# Designing a minibinder against a DUF306 domain-containing protein from Ignavibacteria

Target sequence: MTQEYGKVLEKEEAEKEFGLVTFSLEVKSSEVRNLISESPGNIMFKFVDNNLIVLNKNRQTIYGTFTAKSSDVFRNISTTVLSDLLVRGGQETTQFQMRGEIFSIENGLTVLEMTQPCPPFC

Starting binder: NMAKERVRELIEQIEELEEKYMAGDDAYWRLSGKEREELKDKFYKILKDIVKLVDNGEITAKEVLDLAKERKLVYLMIRSAIYMRNQ

Modelled complex:
């Protein structure tokens, strides 16, 4: 009964289908791996005032400064998919992006898209 | 035409679930774990029906997304479902 959230695509495909990056923040890939280890299974993301906020699966903040409220909607990602992005991308830096209203994560020539809103997909 | 009407009905069903179970600061989080799973299953069933209409060629992905674009949370759910349908 495992539902994967997120899908890894080639960068060329993502740009054709979903448009160009309008906002981006760079994080070291080693830090992203550390965040994955702090949230086994699922990990959640949101930009707040152009800062990246990361929650573990229990909605506790593990990156950035933010106290999540019940009404906040985060972009939920399976950590296996995020790990796959890092492996296939292979670069030391990872870009957390908006493409208009669409959240994406890029490493090298691969892009992670199709995250799910939590709630209700938590 | 008929597919558009069906998609509007399915979007309305998604909105009804949001209103019933997710409106308010703590509404979703006051649900039991079982109720959250049941709600998620209800969303998946509706999304699957929308995806089926796209897969059958009865409506395009663009047309579906245009119908949902004013409702951000609904749009995100439908968009993810459409683009993941071939997995």
């Amino acid at each position: 009964m495992t539902q994967e959230y997120g899908k890894v695509l080639e960068k060329e495909e993502a740009e054709k289908e979903f448009g160009l990056v309008t906002f981006s923040l760079e994080v070291k890939s080693s830090e992203v791996r550390n965040l994955i280890s702090e949230s086994p299974g699922n990990i959640m993301f949101k930009f707040v005032d152009n800062n990246l906020i990361v929650l573990n699966k229990n909605r506790q903040t593990i990156y950035g400064t933010f106290t999540a409220k019940s009404s906040d909607v985060f972009r939920n990602i399976s950590t296996t998919v995020l790990s796959d992005l890092l492996v296939r991308g292979g670069q030391e830096t990872t870009q957390f992006q908006m493409r208009g209203e669409i959240f994406s994560i890029e490493n090298g020539l691969t892009v992670l898209e199709m995250t799910q809103p939590c709630p209700p997909f938590c | 035409n008929m597919a558009k009407e069906r998609v509007r009905e399915l979007i309305e069903q998604i909105e009804e679930l949001e209103e019933k179970y997710m409106a308010g600061d703590d509404a979703y989080w006051r649900l039991s774990g079982k109720e959250r799973e049941e709600l998620k299953d209800k969303f998946y069933k509706i999304l699957k029906d929308i995806v089926k209409l796209v897969d059958n060629g009865e409506i395009t992905a663009k047309e579906v997304l245009d119908l949902a674009k004013e409702r951000k949370l609904v749009y995100l759910m439908i968009r993810s479902a459409i683009y993941m349908r071939n997995q």

All structures and binding effects here are computed rather than measured, and they may be mistaken.

## Round 1: Y28H + R79Y

Binder loop residue Y28 rests on target P119, P120 and C122 and hydrogen-bonds to the P120 backbone. R79, in helix 4, lies against target F18 and I102 and forms a salt bridge with E113. Compared with the starting design, Y28H + R79Y is predicted to be worse.

H28 reaches only P119, while Y79 keeps its neighbours but trades the salt bridge for a hydrogen bond. The smaller ring at 28 may cover the prolines too poorly.

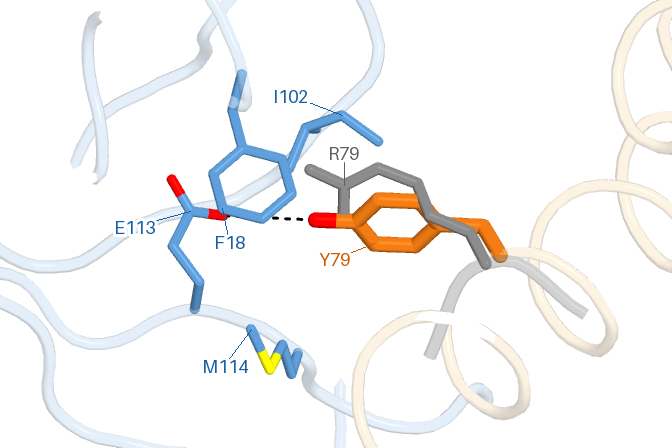
R79Y beside target F18, I102, E113 and M114, with the old side chain gray, the new one orange and target residues blue. These views use one predicted model apiece and draw its polar contacts as dashes; the text counts only contacts that most of the models share.

## Round 2: Y28W + M77I + R79N

Alongside Y28 and R79, this round changes helix 4 residue M77, which touches target P120 and F121. The mutations likely give a looser binder than the starting design.

I77 keeps both contacts, but W28 loses C122 and the hydrogen bond, and N79 only grazes F18 and I102. Thinner packing at either site could be responsible.

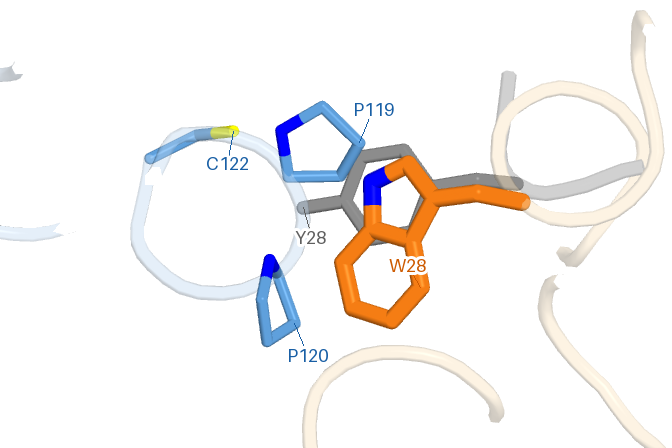
Y28W with target P119, P120 and C122.

## Round 3: Y28K + Y83S

Binder Y28 covers the target's prolines, while Y83, in helix 4, lies on target F18 and M114. Introducing Y28K + Y83S is predicted to impair binding severely.

The variant cannot be placed reliably on the target. Removing two aromatic rings from largely nonpolar patches is a plausible cause.

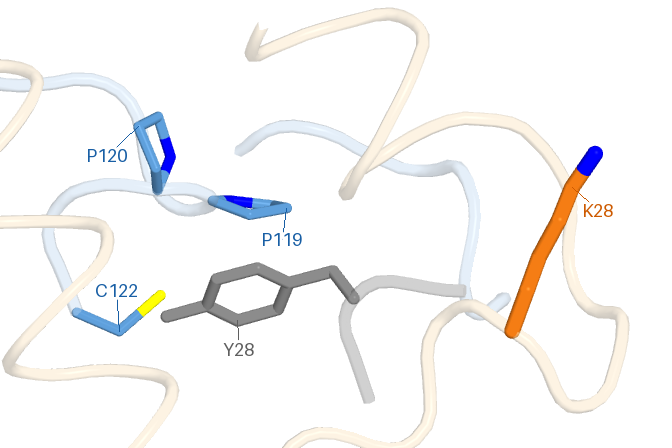
Y28K, laid onto the earlier design's pose, with target P119, P120 and C122.

## Round 4: Y28W + Y83A

The same two tyrosines change, one over target P119 and P120, the other over F18 and M114. The modelled interaction is weaker than in the starting design.

Again the binding mode is uncertain. Since W28 allowed a defined pose in round 2, suspicion falls on trimming residue 83 to a methyl group.

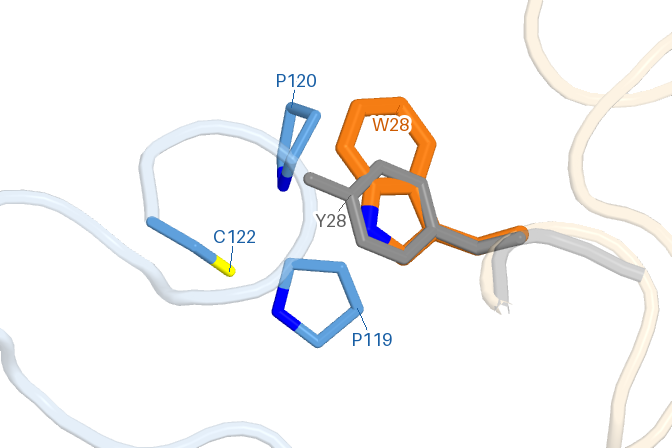
Y28W near target P119, P120 and C122.

## Round 5: M22E + D26F + Y83W

Binder M22, in helix 1, touches target P119 and P120, loop residue D26 hydrogen-bonds to target S70, and Y83 covers F18 and M114. The computed result is worse than the starting design.

W83 keeps its partners and adds E17, but neither E22 nor F26 holds a lasting contact. A carboxylate is a poor match for proline rings, which may contribute.

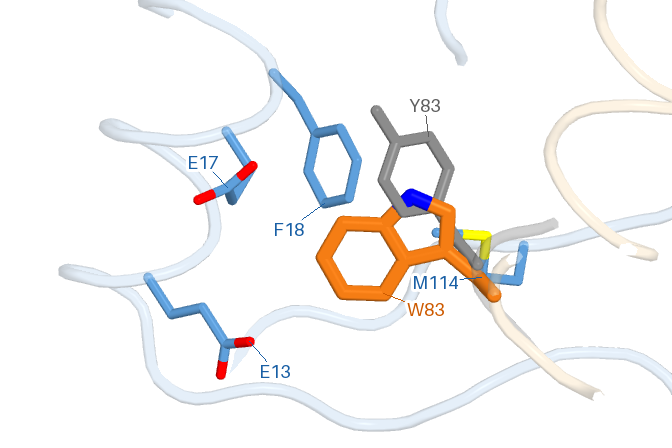
Y83W with target E13, E17, F18 and M114.

## Round 6: Y28K + E37S + Y83M

Binder E37, in helix 2, has no persistent target contact, unlike Y28 on the prolines and Y83 on F18 and M114. These mutations likely make a much looser binder.

No dependable pose emerges. A nonpolar methionine at 83 does not rescue a design carrying K28, although the effects cannot be separated.

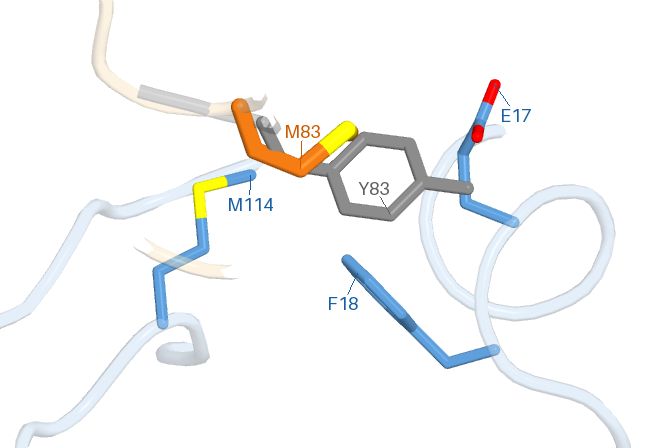
Y83M with target E17, F18 and M114.

## Round 7: M77R + R79H + S80N

In binder helix 4, M77 touches target P120 and F121, R79 meets F18, I102 and E113, and S80 hydrogen-bonds to the T115 backbone. Together, the mutations are predicted to improve binding, and this variant becomes the running best.

R77 lies along P117 and hydrogen-bonds to the P119 backbone. H79 gives up the salt bridge but stays on F18 and I102 and bonds to the E17 backbone. N80 keeps the T115 bond and adds packing on M114. Elsewhere, the backbones of binder M22 and A27 gain bonds to target S71 and S70, while the D26 and W29 bonds to S70 disappear. Pairing nonpolar contact with bonds to exposed target backbone may explain the gain, but no single mutation can be credited.

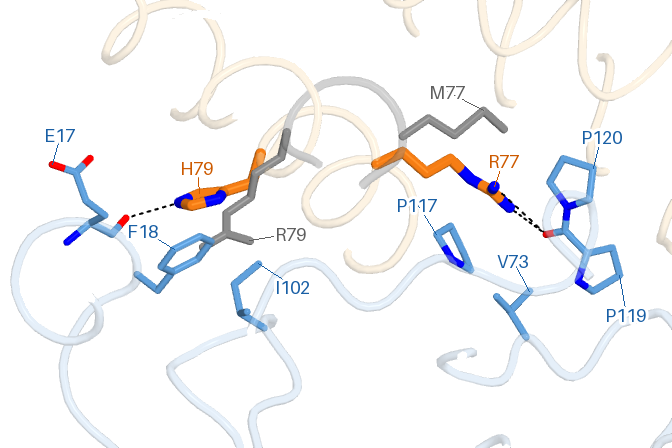
M77R and R79H with target E17, F18, V73, I102, P117, P119 and P120.

## Round 8: K40Q + Y75F

Binder K40, in helix 2, rests on target F121, and binder Y75, in helix 4, skims target E101 and I102. Relative to the running best, the predicted interaction is weaker.

Q40 keeps F121 and bonds to the P120 backbone, and F75 packs more closely. Binder H79 loses its bond to E17, but the contacts offer no clear explanation.

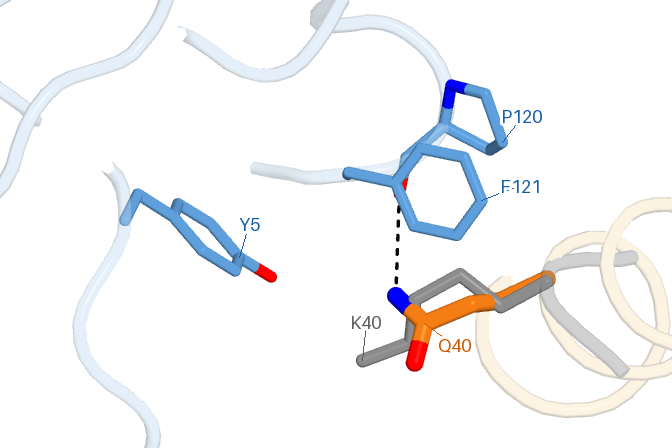
K40Q with target Y5, P120 and F121.

## Round 9: Y75W + L76A

Binder Y75 lightly brushes target E101 and I102, while its neighbour L76 nestles against target R75, I102 and P117. The pair is predicted to be worse than the running best.

W75 settles onto E101 and I102, but A76 loses I102 and P117, and the H79 bond to E17 goes. Extra bulk next door probably cannot replace the leucine's packing.

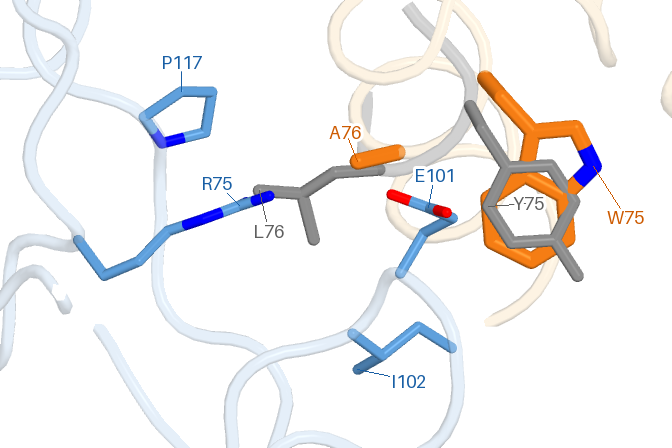
L76A and Y75W with target R75, E101, I102 and P117.

## Round 10: A27Y + Y28V + W29V

In the binder's loop, the A27 and Y28 backbones bond to target S70, the Y28 ring covers P119, P120 and C122, and W29 leans on R59 and S70. The mutations likely loosen binding greatly.

None of the three new residues keeps a stable contact. Short, β-branched valines presumably lack the rings' reach and may distort the loop.

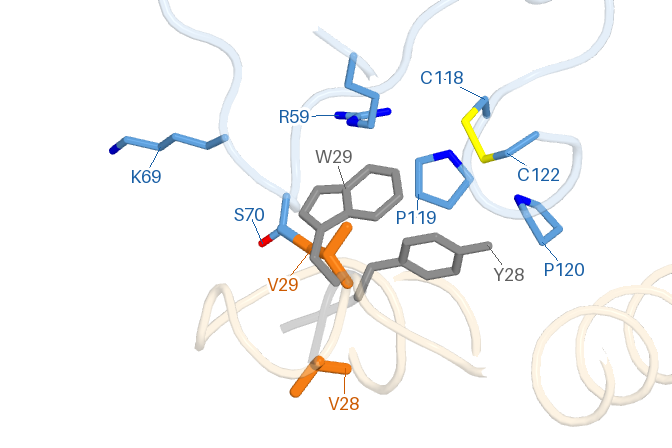
Y28V and W29V with target R59, K69, S70, C118, P119, P120 and C122.

## Round 11: W29F + L39M + L76P

Binder W29 touches target R59 and S70, L39 in helix 2 touches P120, and L76 contacts target R75, I102 and P117. Introducing these mutations is predicted to impair binding.

F29 keeps R59 and M39 keeps P120. P76 shifts to target V73 and a backbone bond with R75, leaving I102 and P117. Proline lacks the amide hydrogen a helix needs, making it the likeliest culprit.

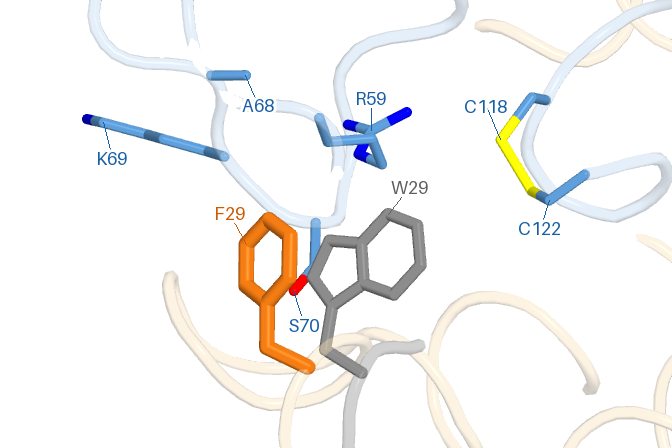
W29F with target R59, A68, K69, S70, C118 and C122.

## Round 12: Y28W + F43V

Binder Y28 and helix 2 residue F43 both contact target P120, with F43 also against F121. The modelled interaction is far weaker than in the running best.

W28 still covers P119, P120 and C122 but makes neither of the tyrosine's hydrogen bonds, and V43 loses P120. Binder M22, A27 and R77 also lose hydrogen bonds, suggesting that resizing both rings unsettles the surrounding interface.

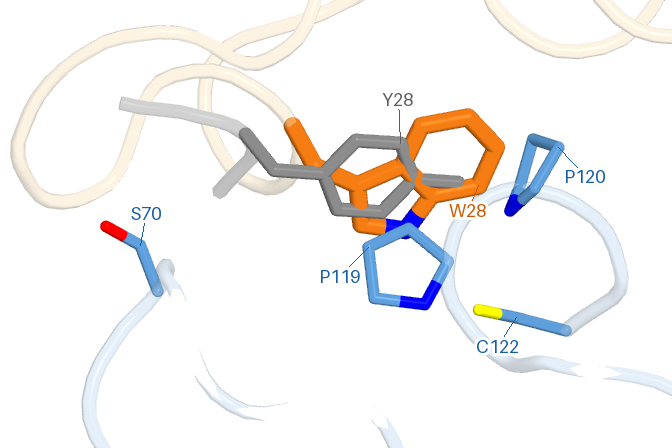
Y28W with target S70, P119, P120 and C122.

## Round 13: D26E + K72Y + N80D

Binder D26 grazes target S70, K72 in helix 4 touches E101, and N80 rests on M114 while bonding to the T115 backbone. The computed outcome is far worse than the running best.

E26 changes little, and Y72 adds a bond to the E101 backbone. D80 forms a salt bridge with target R75 but abandons M114 and T115. Unlike asparagine, aspartate has no side-chain hydrogen to donate, and the new charge pair may not repay that loss.

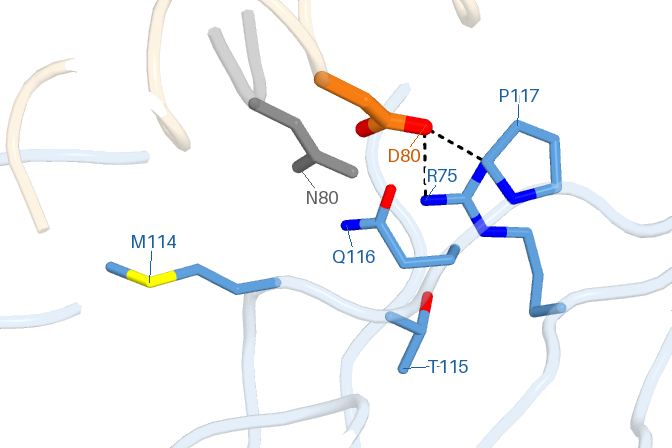
N80D with target R75, M114, T115, Q116 and P117.

## Round 14: W29F + L73I

Binder W29 lies on target R59 and S70, and binder L73, in helix 4, on target V73. The pair likely makes a tighter binder and becomes the running best.

F29 and I73 keep the same partners, so the contacts do not explain the gain. The result does suggest that W29F was not the main problem in round 11.

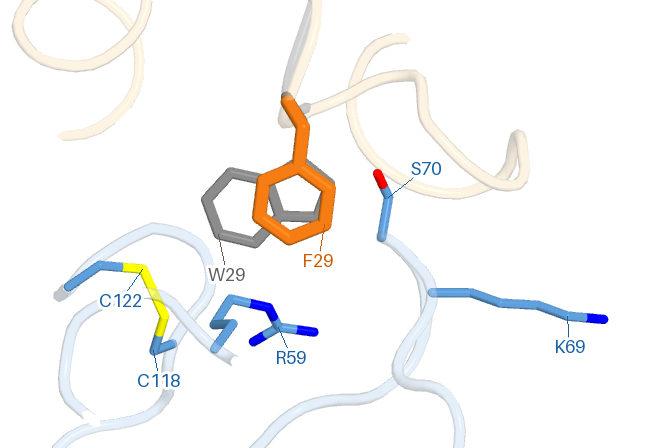
W29F with target R59, K69, S70, C118 and C122.

## Round 15: D25E + K72I

Binder loop residue D25 packs and forms a salt bridge with target K69, and its backbone bonds to S70. Binder K72 touches target E101. These mutations are predicted to improve binding and are carried forward.

E25 loses the salt bridge but keeps the other contacts. I72 moves onto target V73 and R75, and binder I73 gains P117. Replacing a positive charge near target R75 with a nonpolar group plausibly helps. Binder Y28 loses its bond to P120, so that bond appears dispensable.

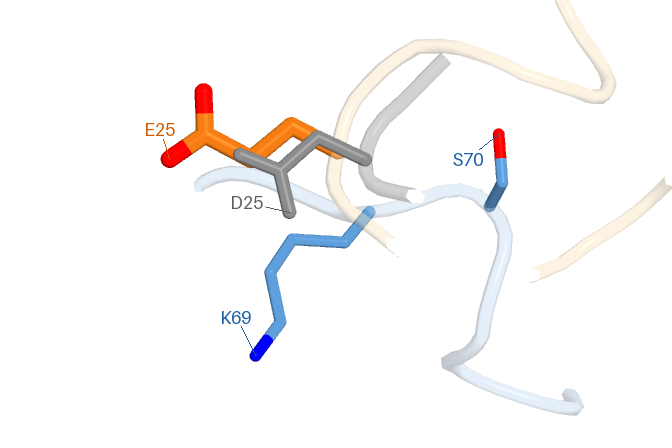
D25E with target K69 and S70.

## Round 16: M22L + I73Y

Binder M22 touches target P119 and shares a backbone bond with S71, while binder I73 fits against target V73, P117 and P120. The predicted interaction is much weaker than in the running best.

L22 preserves its contacts. Y73 keeps V73 and bonds to target K46 but leaves both prolines, and binder I72 and L76 lose packing too. The tyrosine is probably too large for this site.

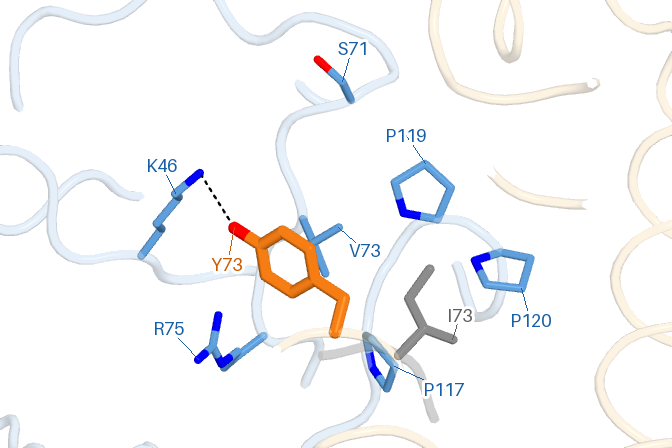
I73Y with target K46, S71, V73, R75, P117, P119 and P120.

## Round 17: Y28N + F29W + N80P

Binder Y28 spans target S70, P119, P120 and C122, F29 touches R59 and S70, and N80 engages M114 and T115. The variant is predicted to be far worse than the running best.

Its position on the target is uncertain. Earlier designs accommodated W29, so the lost ring at 28 and the proline in helix 4 are the likelier causes.

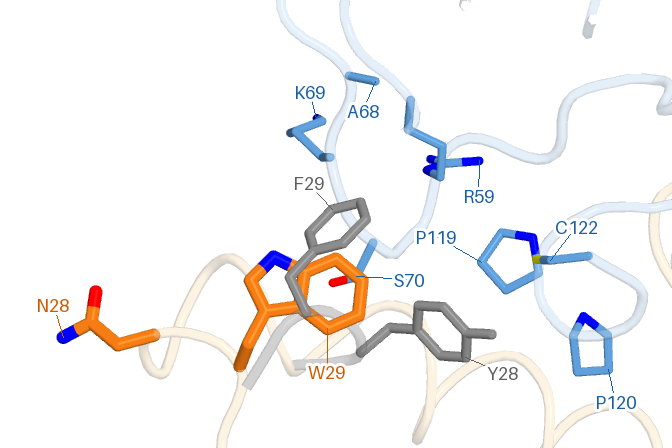
F29W and Y28N, laid onto the earlier design's pose, with target R59, A68, K69, S70, P119, P120 and C122.

## What the target wants from a binder

The best design comes from round 15 and carries D25E + W29F + K72I + L73I + M77R + R79H + S80N. It is predicted to bind far better than the starting design, with a confidently modelled interface.

Final binder: NMAKERVRELIEQIEELEEKYMAGEDAYFRLSGKEREELKDKFYKILKDIVKLVDNGEITAKEVLDLAKERIIVYLRIHNAIYMRNQ

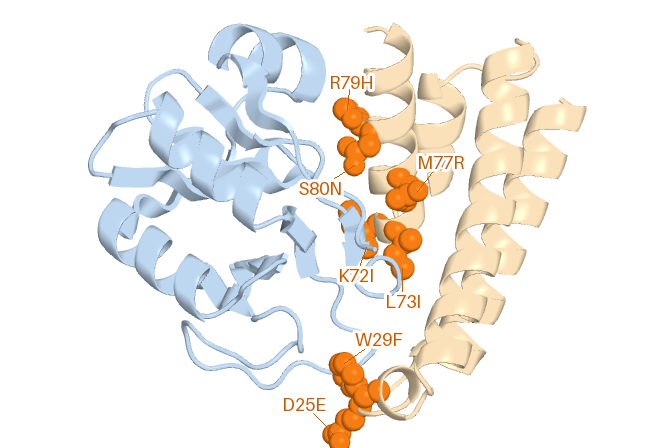
The final complex, with the target pale blue, the binder pale orange and side chains that differ from the start as orange spheres.

The predictions favor covering the target's P117 to C122 stretch with nonpolar surface from binder M22, Y28, F43, I73 and L76. Every variant replacing Y28 fares worse, although always in company with other mutations. Beside it, they favor a ring at 29 against target R59 and a loop whose backbone bonds to target S70.

Along helix 4, they favor medium-sized aliphatic residues at 72, 73 and 76, facing target V73, R75, I102 and P117. Positions 77, 79 and 80 suit side chains that can both pack and hydrogen-bond: in the final model, R77 meets target Q116, P117 and F121, H79 lies on F18 and I102, and N80 engages M114 and T115. Binder Y83 supplies a ring over target F18 and M114.

The predictions argue against shrinking 28, 43, 76 or 83, adding bulk at 73, placing aspartate at 80 or putting proline in helix 4. Salt bridges seem to matter less than close packing and bonds to the backbone.